Nanobody swaps against a leafhopper alpha-tubulin N-acetyltransferase

The nanobody covers a patch of helix, strand and loop on alpha-tubulin N-acetyltransferase from Cicadellidae, where oily and aromatic side chains lie among charged ones. All structures and binding effects described here come from computation, and none is measured.

Target: MEFRFNVNDIFKSTISKINHALLPSDFSGDRRNASHSAALVANIIDAMGYASAKAQDLQHPITSADKLRNIDHTVYLMIEPEDNDGKGSVVGLLKIGVKNLFLFDETGMVHEMKSLCILDFYVHESKQRSGYGKKLYDYMLHDKEISPCKLAIDRPSENFLSFLYKHYGLAKIYPQTNNFVLFEGFFGNNTASTVSTKSYSSQGTPSHNEKNGHDCFDNSSVTSKTYSPNSYGRHNAVKPDDTMGKILGWLSPVQLGRQFHVSMSSHTALW

Starting nanobody: QVQLVESGGGLVQPGRSLRLSCAASGYIIIFSAMAWYRQAPGKQRELVASISAMGRTKYADSVKGRFTISRDNGKNTVYLQMNSLKPEDTAVYYCNVLRKDYWGQGTQVTVSS

A model of the two together, with the target as the first chain:
């Protein structure tokens, strides 16, 4: 996404971490420069959030400057500095946050726990299939020192599930009644110590996952060639509320941009 | 604390090759654009080569076809392979996180017969 101003004047890193202050964590300007830069960052976040919503066929953006100002979430933004005649472009958005959730394990036991959640993930259609999504997601995993299977995913699209399967080997999913999705290894050896207050949910899938949950990080290279329809097909309950992902196909070029090809041209012209 | 440590410089004859290394600590270079700069005596520091976070490379015209920038993600290290060295390549070579104020101490390269 290209802007009328130089995004390289705001973002000195290829990937920037942004909180409620609407500034890169490495920002070093004075108060006046900070206020001006935060206003430009707000415009960038709103534009990217709108593009993400259009790509997902949502009526309202998940990510906006106003929402970020009022909540303790983190937005990672990725830039391409050489685009737009050296003014740069913003190519990726990843929003995360900690939520207190009631989550069901593979035995159907309920756990009340704080979990790091993936809340929004978008790569500009012009940069899809070029490794930008993986680079951005890997940065977040490194920054949070967390394995891919330890994240709760807020209503993932089919495209996002395929991405996670291809790059991280996340094949076996556990849909939750709150529209989050977990993966095999989420509860691991450590999450059993959380407050578990109740019996089963009615969704207690008979599970044999207790033996292999902790080594989810490196299996993507071995299994990424073949999509696992068994895990995917059984957990389609997550998909009905994310209609755009299912239509475009998960194994094709990130379909988030294709569904909105006409509307995405208007996004790139926001400024 | 960010540290960049250059190595691999030395005295070489024209036409020979050197490989410079830049090891980073306190900073993960796999997610960053990295650069090599050089400064000859009495001259301004100039960009020699850069590599983007996505692996795209750029070179100064004076070194195109002779120099190659690369990185090793597993070693948190960036390299400059310098082939067909000329006396004009004599300088202190600096590693930098591109567009940030993170610099190494430099390594001397001297090309003379």
């Amino acid at each position: 996404m290209e802007f009328r101003f130089n995004v390289n004047d705001i973002f000195k890193s290829t990937i920037s971490k942004i909180n409620h202050a609407l500034l890169p964590s490495d920002f070093s300007g004075d108060r006046r420069n900070a206020s001006h830069s935060a206003a430009l960052v707000a415009n960038i976040i709103d534009a990217m959030g709108y593009a993400s919503a259009k790509a997902q066929d949502l009526q309202h953006p998940i990510t906006s400057a106003d929402k970020l100002r009022n909540i303790d979430h983190t937005v990672y933004l990725m830039i391409e500095p050489e685009d737009n005649d050296g003014k740069g472009s913003v190519v990726g958005l990843l929003k995360i946050g900690v939520k207190n959730l009631f989550l069901f394990d593979e035995t159907g036991m309920v756990h009340e726990m704080k979990s790091l959640c993936i809340l929004d993930f978008y790569v500009h259609e012009s940069k899809q299939r070029s490794g930008y999504g993986k680079k951005l997601y890997d940065y977040m995993l490194h920054d949070k020192e967390i394995s891919p299977c330890k994240l709760a995913i807020d209503r993932p699209s089919e495209n996002f599930l395929s991405f996670l399967y291809k790059h991280y080997g996340l094949a076996k999913i556990y849909p939750q009644t709150n529209n989050f999705v977990l993966f095999e290894g989420f509860f691991g050896n450590n999450t059993a110590s959380t407050v578990s207050t109740k019996s089963y949910s009615s969704q207690g899938t008979p599970s044999h996952n207790e033996k292999n949950g902790h080594d989810c990080f490196d299996n993507s290279s071995v299994t990424s060639k073949t999509y696992s329809p068994n895990s995917y097909g059984r957990h389609n309950a997550v998909k009905p509320d994310d209609t755009m992902g299912k239509i475009l196909g998960w194994l094709s070029p990130v379909q988030l941009g294709r569904q909105f090809h006409v509307s995405m041209s208007s996004h790139t012209a926001l400024w | 604390q960010v540290q960049l440590v250059e190595s691999g410089g030395g005295l070489v004859q024209p036409g020979r090759s050197l490989r410079l290394s830049c090891a980073a600590s306190g900073y993960i270079i796999i997610f960053s654009a990295m650069a090599w700069y050089r400064q000859a005596p009495g001259k301004q520091r100039e960009l020699v080569a850069s590599i983007s976070a996505m692996g795209r490379t750029k070179y100064a015209d004076s070194v195109k076809g002779r120099f190659t920038i690369s990185r090793d993600n597993g070693k948190n290290t960036v390299y400059l392979q310098m082939n067909s060295l000329k006396p004009e390549d004599t300088a202190v070579y600096y590693c930098n996180v591109l567009r940030k104020d993170y610099w190494g101490q430099g390594t001397q390269v001297t090309v003379s017969s």

Numbering is sequential along each chain, not by an antibody scheme. Swaps are always in the binder, and each design is compared with the parent sequence, the best so far.

1. What does M54K+K58R+L98A+R99K do? In CDR2, M54 nestles against target M78, G131, Y132 and K135, and K58 pairs with E82. In CDR3, L98 grazes target K12 and R99 hydrogen-bonds to the N8 and F11 backbone. Prediction: The modelled interaction gets much weaker, with no reliable pose. Putting a charge into methionine's largely nonpolar site is one possible cause.

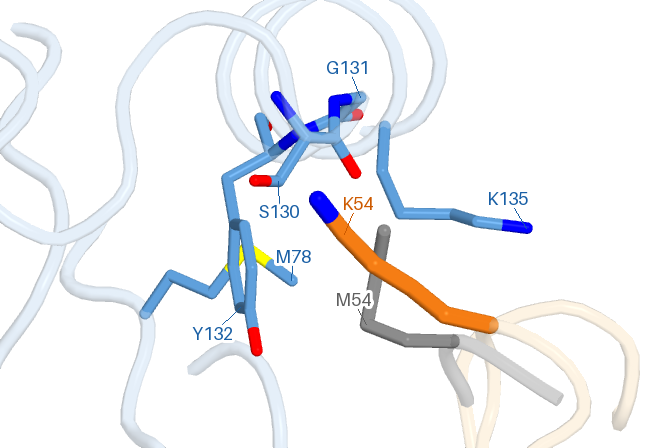
M54K laid onto the parent's pose near target M78, Y132 and K135, with the old side chain gray, the new one orange and target residues blue. The close-ups each come from a single predicted structure, whose polar contacts are dashed; the discussion ignores those that don't recur across predictions.

2. How does I30D+M54L fare? I30, in CDR1, makes a backbone hydrogen bond with target K135, which M54 also touches. Prediction: The pair is predicted to be very harmful, leaving the binding mode uncertain. Branched leucine may fit less well than flexible methionine, though the aspartate could also be responsible.

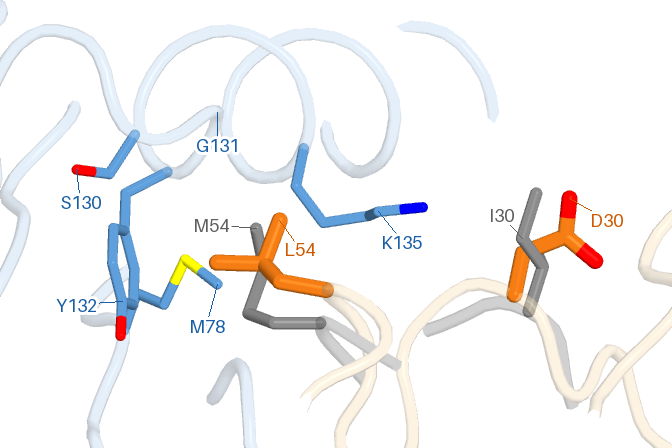
M54L and I30D with target M78, Y132 and K135.

3. What about I30D+R99W+K100E? I30 bonds to target K135, R99 to the N8 and F11 backbone, and K100 to S13 while forming a salt bridge with D26. Prediction: Predicted affinity falls sharply, and no dependable complex emerges. Reversing the charge that faces target D26 plausibly contributes.

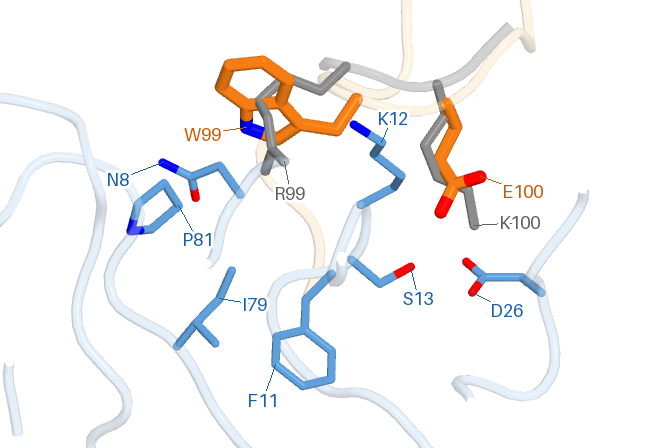
R99W and K100E laid onto the parent's pose near target N8, K12, S13 and D26.

4. What follows from I28T+F31Y+R99N? In CDR1, I28 rests on target H142, and F31 lies along the helix at K135, D138, Y139 and H142. R99 bonds to target backbone near the like-charged K12. Prediction: The modelled interaction gets stronger, and this becomes the parent sequence. T28 and Y31 let go of H142, and N99 hydrogen-bonds to N8. Binder S52 now bonds to target E80, R56 moves from E80 to D83, and L98 reaches P81, while A53 loses its bond to K135. The gain may reflect this broad rearrangement.

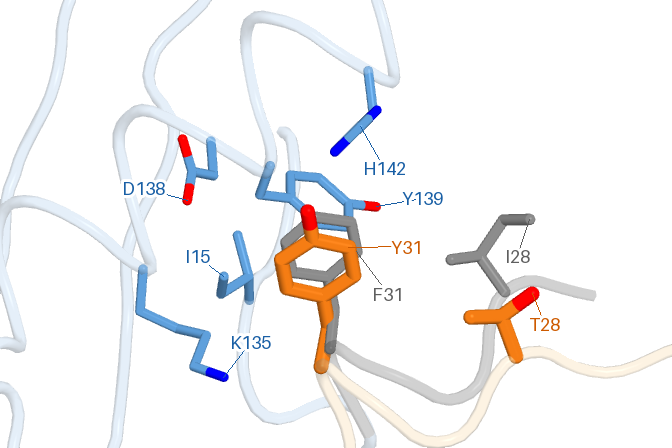
F31Y and I28T with target K135, D138, Y139 and H142.

5. How does I30R+Y31F+M54F+K100T compare? I30, Y31 and M54 all meet target K135, and K100 holds S13 and D26. Prediction: The swaps are predicted to be severely harmful, and the pose is unresolved. A rigid ring may crowd the M54 site, and threonine cannot keep the salt bridge to D26.

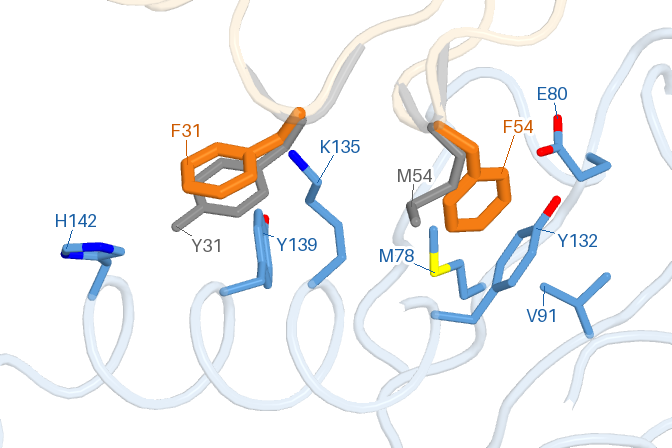
Y31F and M54F laid onto the parent's pose near target M78, Y132, K135 and Y139.

6. What happens with I30S+Y31F+L98F+N99D? I30 and Y31 contact the target helix, L98 leans on P81 and E82, and N99 bonds to N8. Prediction: Predicted affinity falls. S30 keeps the backbone bond and F31 regains H142, but F98 has no lasting contact and D99 only brushes K12. The loosened CDR3 grip probably outweighs the gains.

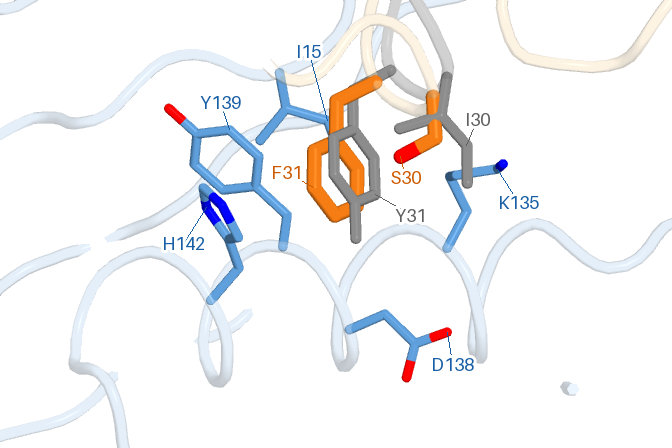
Y31F and I30S with target K135, D138, Y139 and H142.

7. Where does A53V+K58R lead? In CDR2, A53 lightly touches target T14 and K135, while K58 lies against E82 and bonds to its backbone. Prediction: The modelled interaction gets far weaker. R58 keeps lysine's contacts and V53 presses on T14, M78 and K135, but the bonds from binder I30 to K135 and S52 to E80 vanish. Valine's bulk may displace its neighbours, and new bonds elsewhere do not seem to compensate.

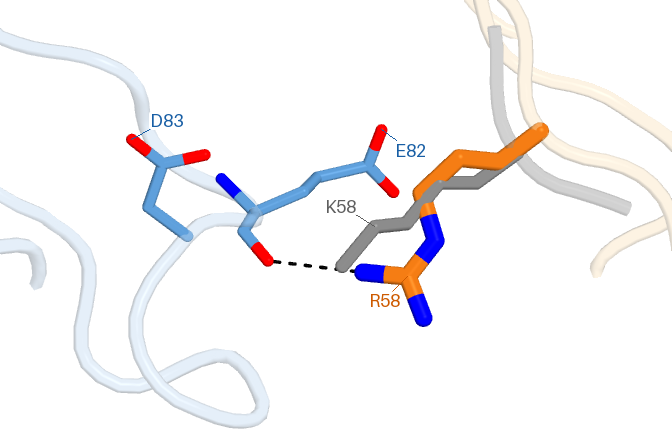
K58R with target E82 and D83.

8. What does I30E+Y31F+K58R+N99R change? I30 bonds to target K135, Y31 covers K135, D138 and Y139, K58 meets E82, and N99 bonds to N8. Prediction: Predicted affinity rises, giving a new parent sequence. F31 and binder T28 reach H142, R58 and R56 form salt bridges with E82 and E80, and R99 bonds to the N8 backbone. E30 keeps the backbone bond despite the nearby acidic D138. The salt bridges may explain the gain, but no swap is tested alone.

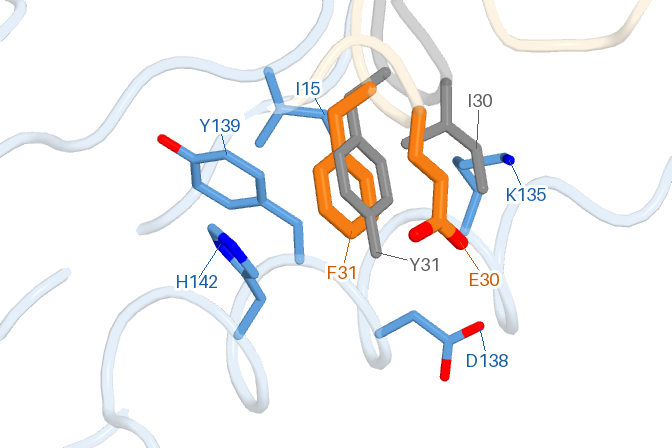
Y31F and I30E with target K135, D138, Y139 and H142.

9. How does F31L+L98M+R99K perform? F31 spans the target helix from K135 to H142, L98 skims K12, and R99 bonds to N8. Prediction: The set is predicted to be very harmful, with no trustworthy placement of the binder. Leucine is hydrophobic but may lack the flat face that suits this helix.

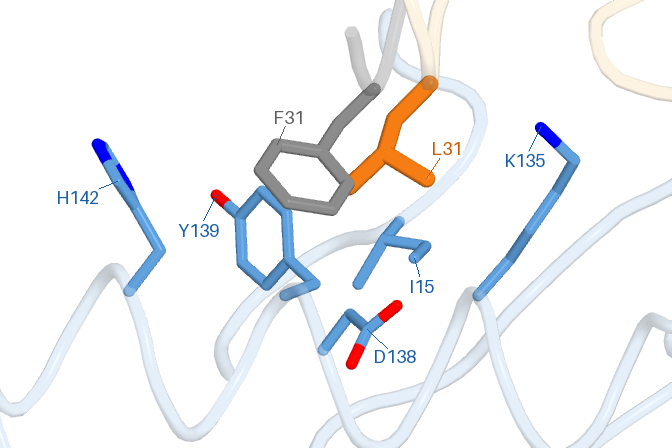
F31L with target K135, D138, Y139 and H142.

10. And F31V+R56L? F31 lies on the target helix, while R56, in CDR2, pairs with E80 and hydrogen-bonds to Y132. Prediction: Predicted affinity drops steeply, and the pose is uncertain. Valine offers less surface than the ring, and leucine can make neither polar contact, so either could be the cause.

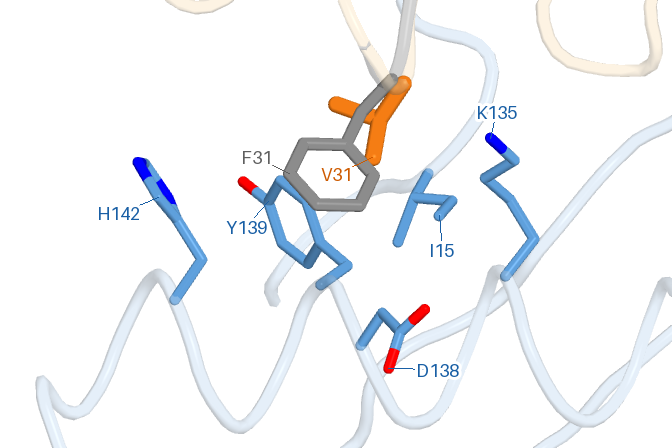
F31V laid onto the parent's pose near target K135, D138, Y139 and H142.

11. What comes of F31Q+R56K+R58I+L98F? F31 covers the target helix, R56 and R58 pair with E80 and E82, and L98 grazes K12. Prediction: The modelled interaction gets much weaker, without a credible pose. Lysine preserves the charge at 56, but losing both the ring at 31 and the charge at 58 may be too much.

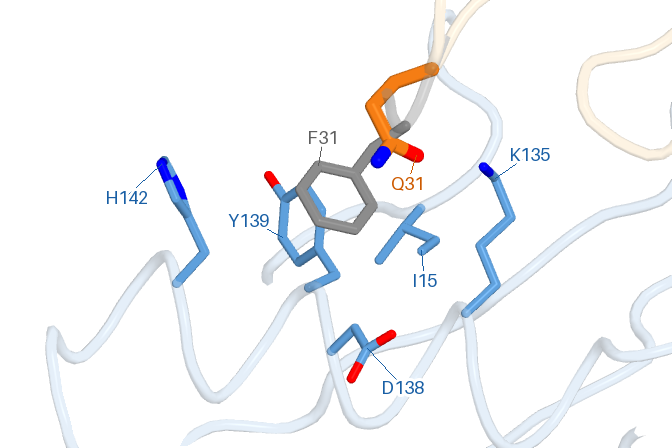
F31Q with target K135, D138, Y139 and H142.

12. What is the effect of G55D+L98P? G55, in CDR2, has no persistent target contact, and L98 only brushes K12. Prediction: The pair is predicted to be helpful and joins the parent sequence. Neither new side chain adds a contact, but binder R99 gains a bond to the target F11 backbone. Proline may steady CDR3, although direct contacts do not explain the result.

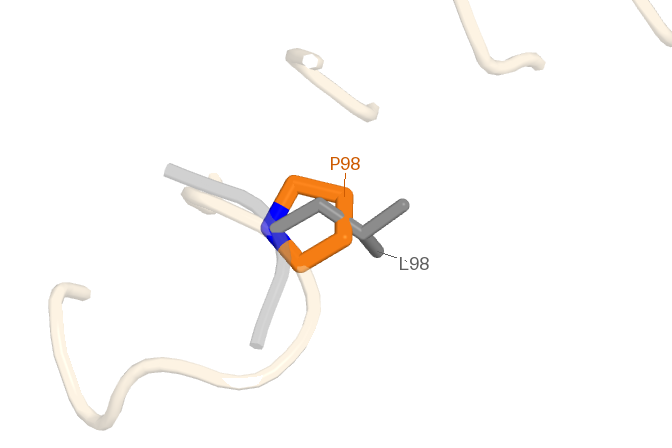
L98P, with no target residue close enough to be drawn.

13. How does R56G+R58E+R99L turn out? R56 holds target E80 and Y132, R58 pairs with E82, and R99 touches N8 and P81 while bonding to the F11 and K12 backbone. Prediction: Predicted affinity falls a long way, and the binder shifts. G56 loses contact, E58 sits near the like-charged E82, and L99 merely rests on K12. Lost polar bonds and added repulsion are the likely reasons.

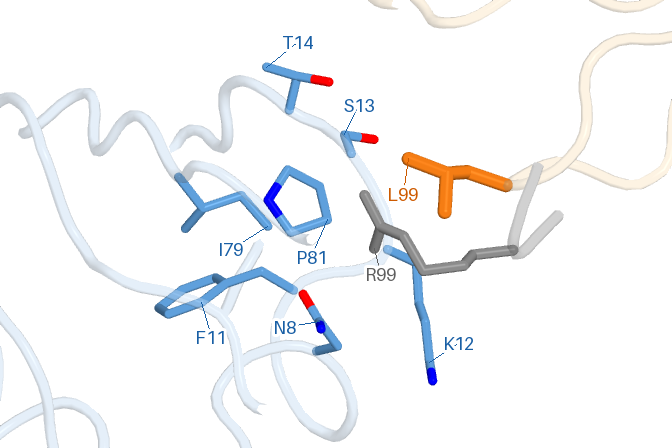
R99L with target N8, F11, K12 and P81.

14. What does T28H+F31K+R56V+R99K bring? T28 touches target H142, F31 the helix, R56 E80 and Y132, and R99 the F11 and K12 backbone. Prediction: The modelled interaction gets far weaker, and no pose is convincing. Losing the ring and the E80 salt bridge together probably matters.

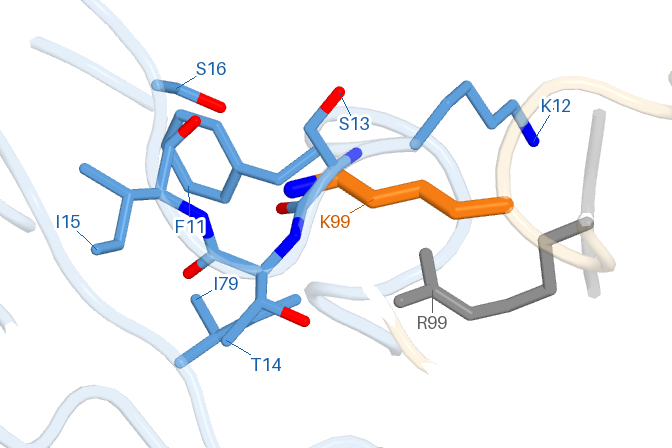
R99K laid onto the parent's pose near target F11, K12 and S13.

The best overall is design 12, which differs from the start by I28T+I30E+G55D+K58R+L98P. Its predicted binding is much stronger than the starting nanobody's, and its interface is modelled with confidence.

Final nanobody: QVQLVESGGGLVQPGRSLRLSCAASGYTIEFSAMAWYRQAPGKQRELVASISAMDRTRYADSVKGRFTISRDNGKNTVYLQMNSLKPEDTAVYYCNVPRKDYWGQGTQVTVSS

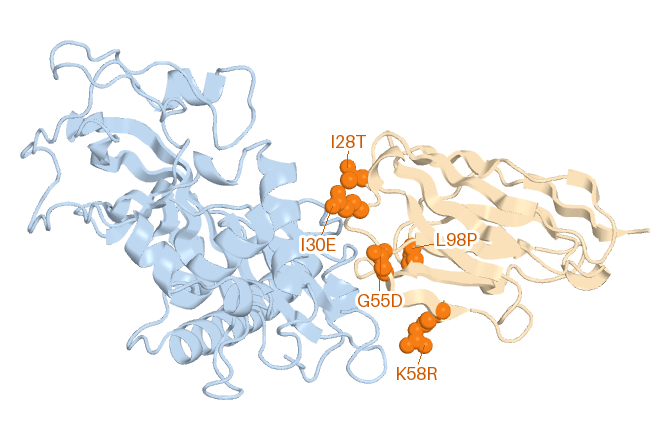
The whole final complex, with the target pale blue, the binder pale orange and side chains that differ from the start as orange spheres.

For this target, the predictions favor an aromatic ring at binder position 31 along the K135 to H142 helix, a small residue at 53, and methionine at 54 against target M78 and Y132. They favor positive side chains facing the target's acids: R56 at E80, arginine or lysine at 58 by E82, and K100 at D26. Arginine at 99 reaches the backbone around target F11, though asparagine also appears in an improved design. Position 30 bonds through backbone and accepts isoleucine or glutamate, while 55 and 98 accept aspartate and proline.

The predictions argue against removing the ring, enlarging 53, replacing M54 or R56, and removing or reversing the charges at 58 and 100. Because swaps always come in groups, each of these preferences is an inference.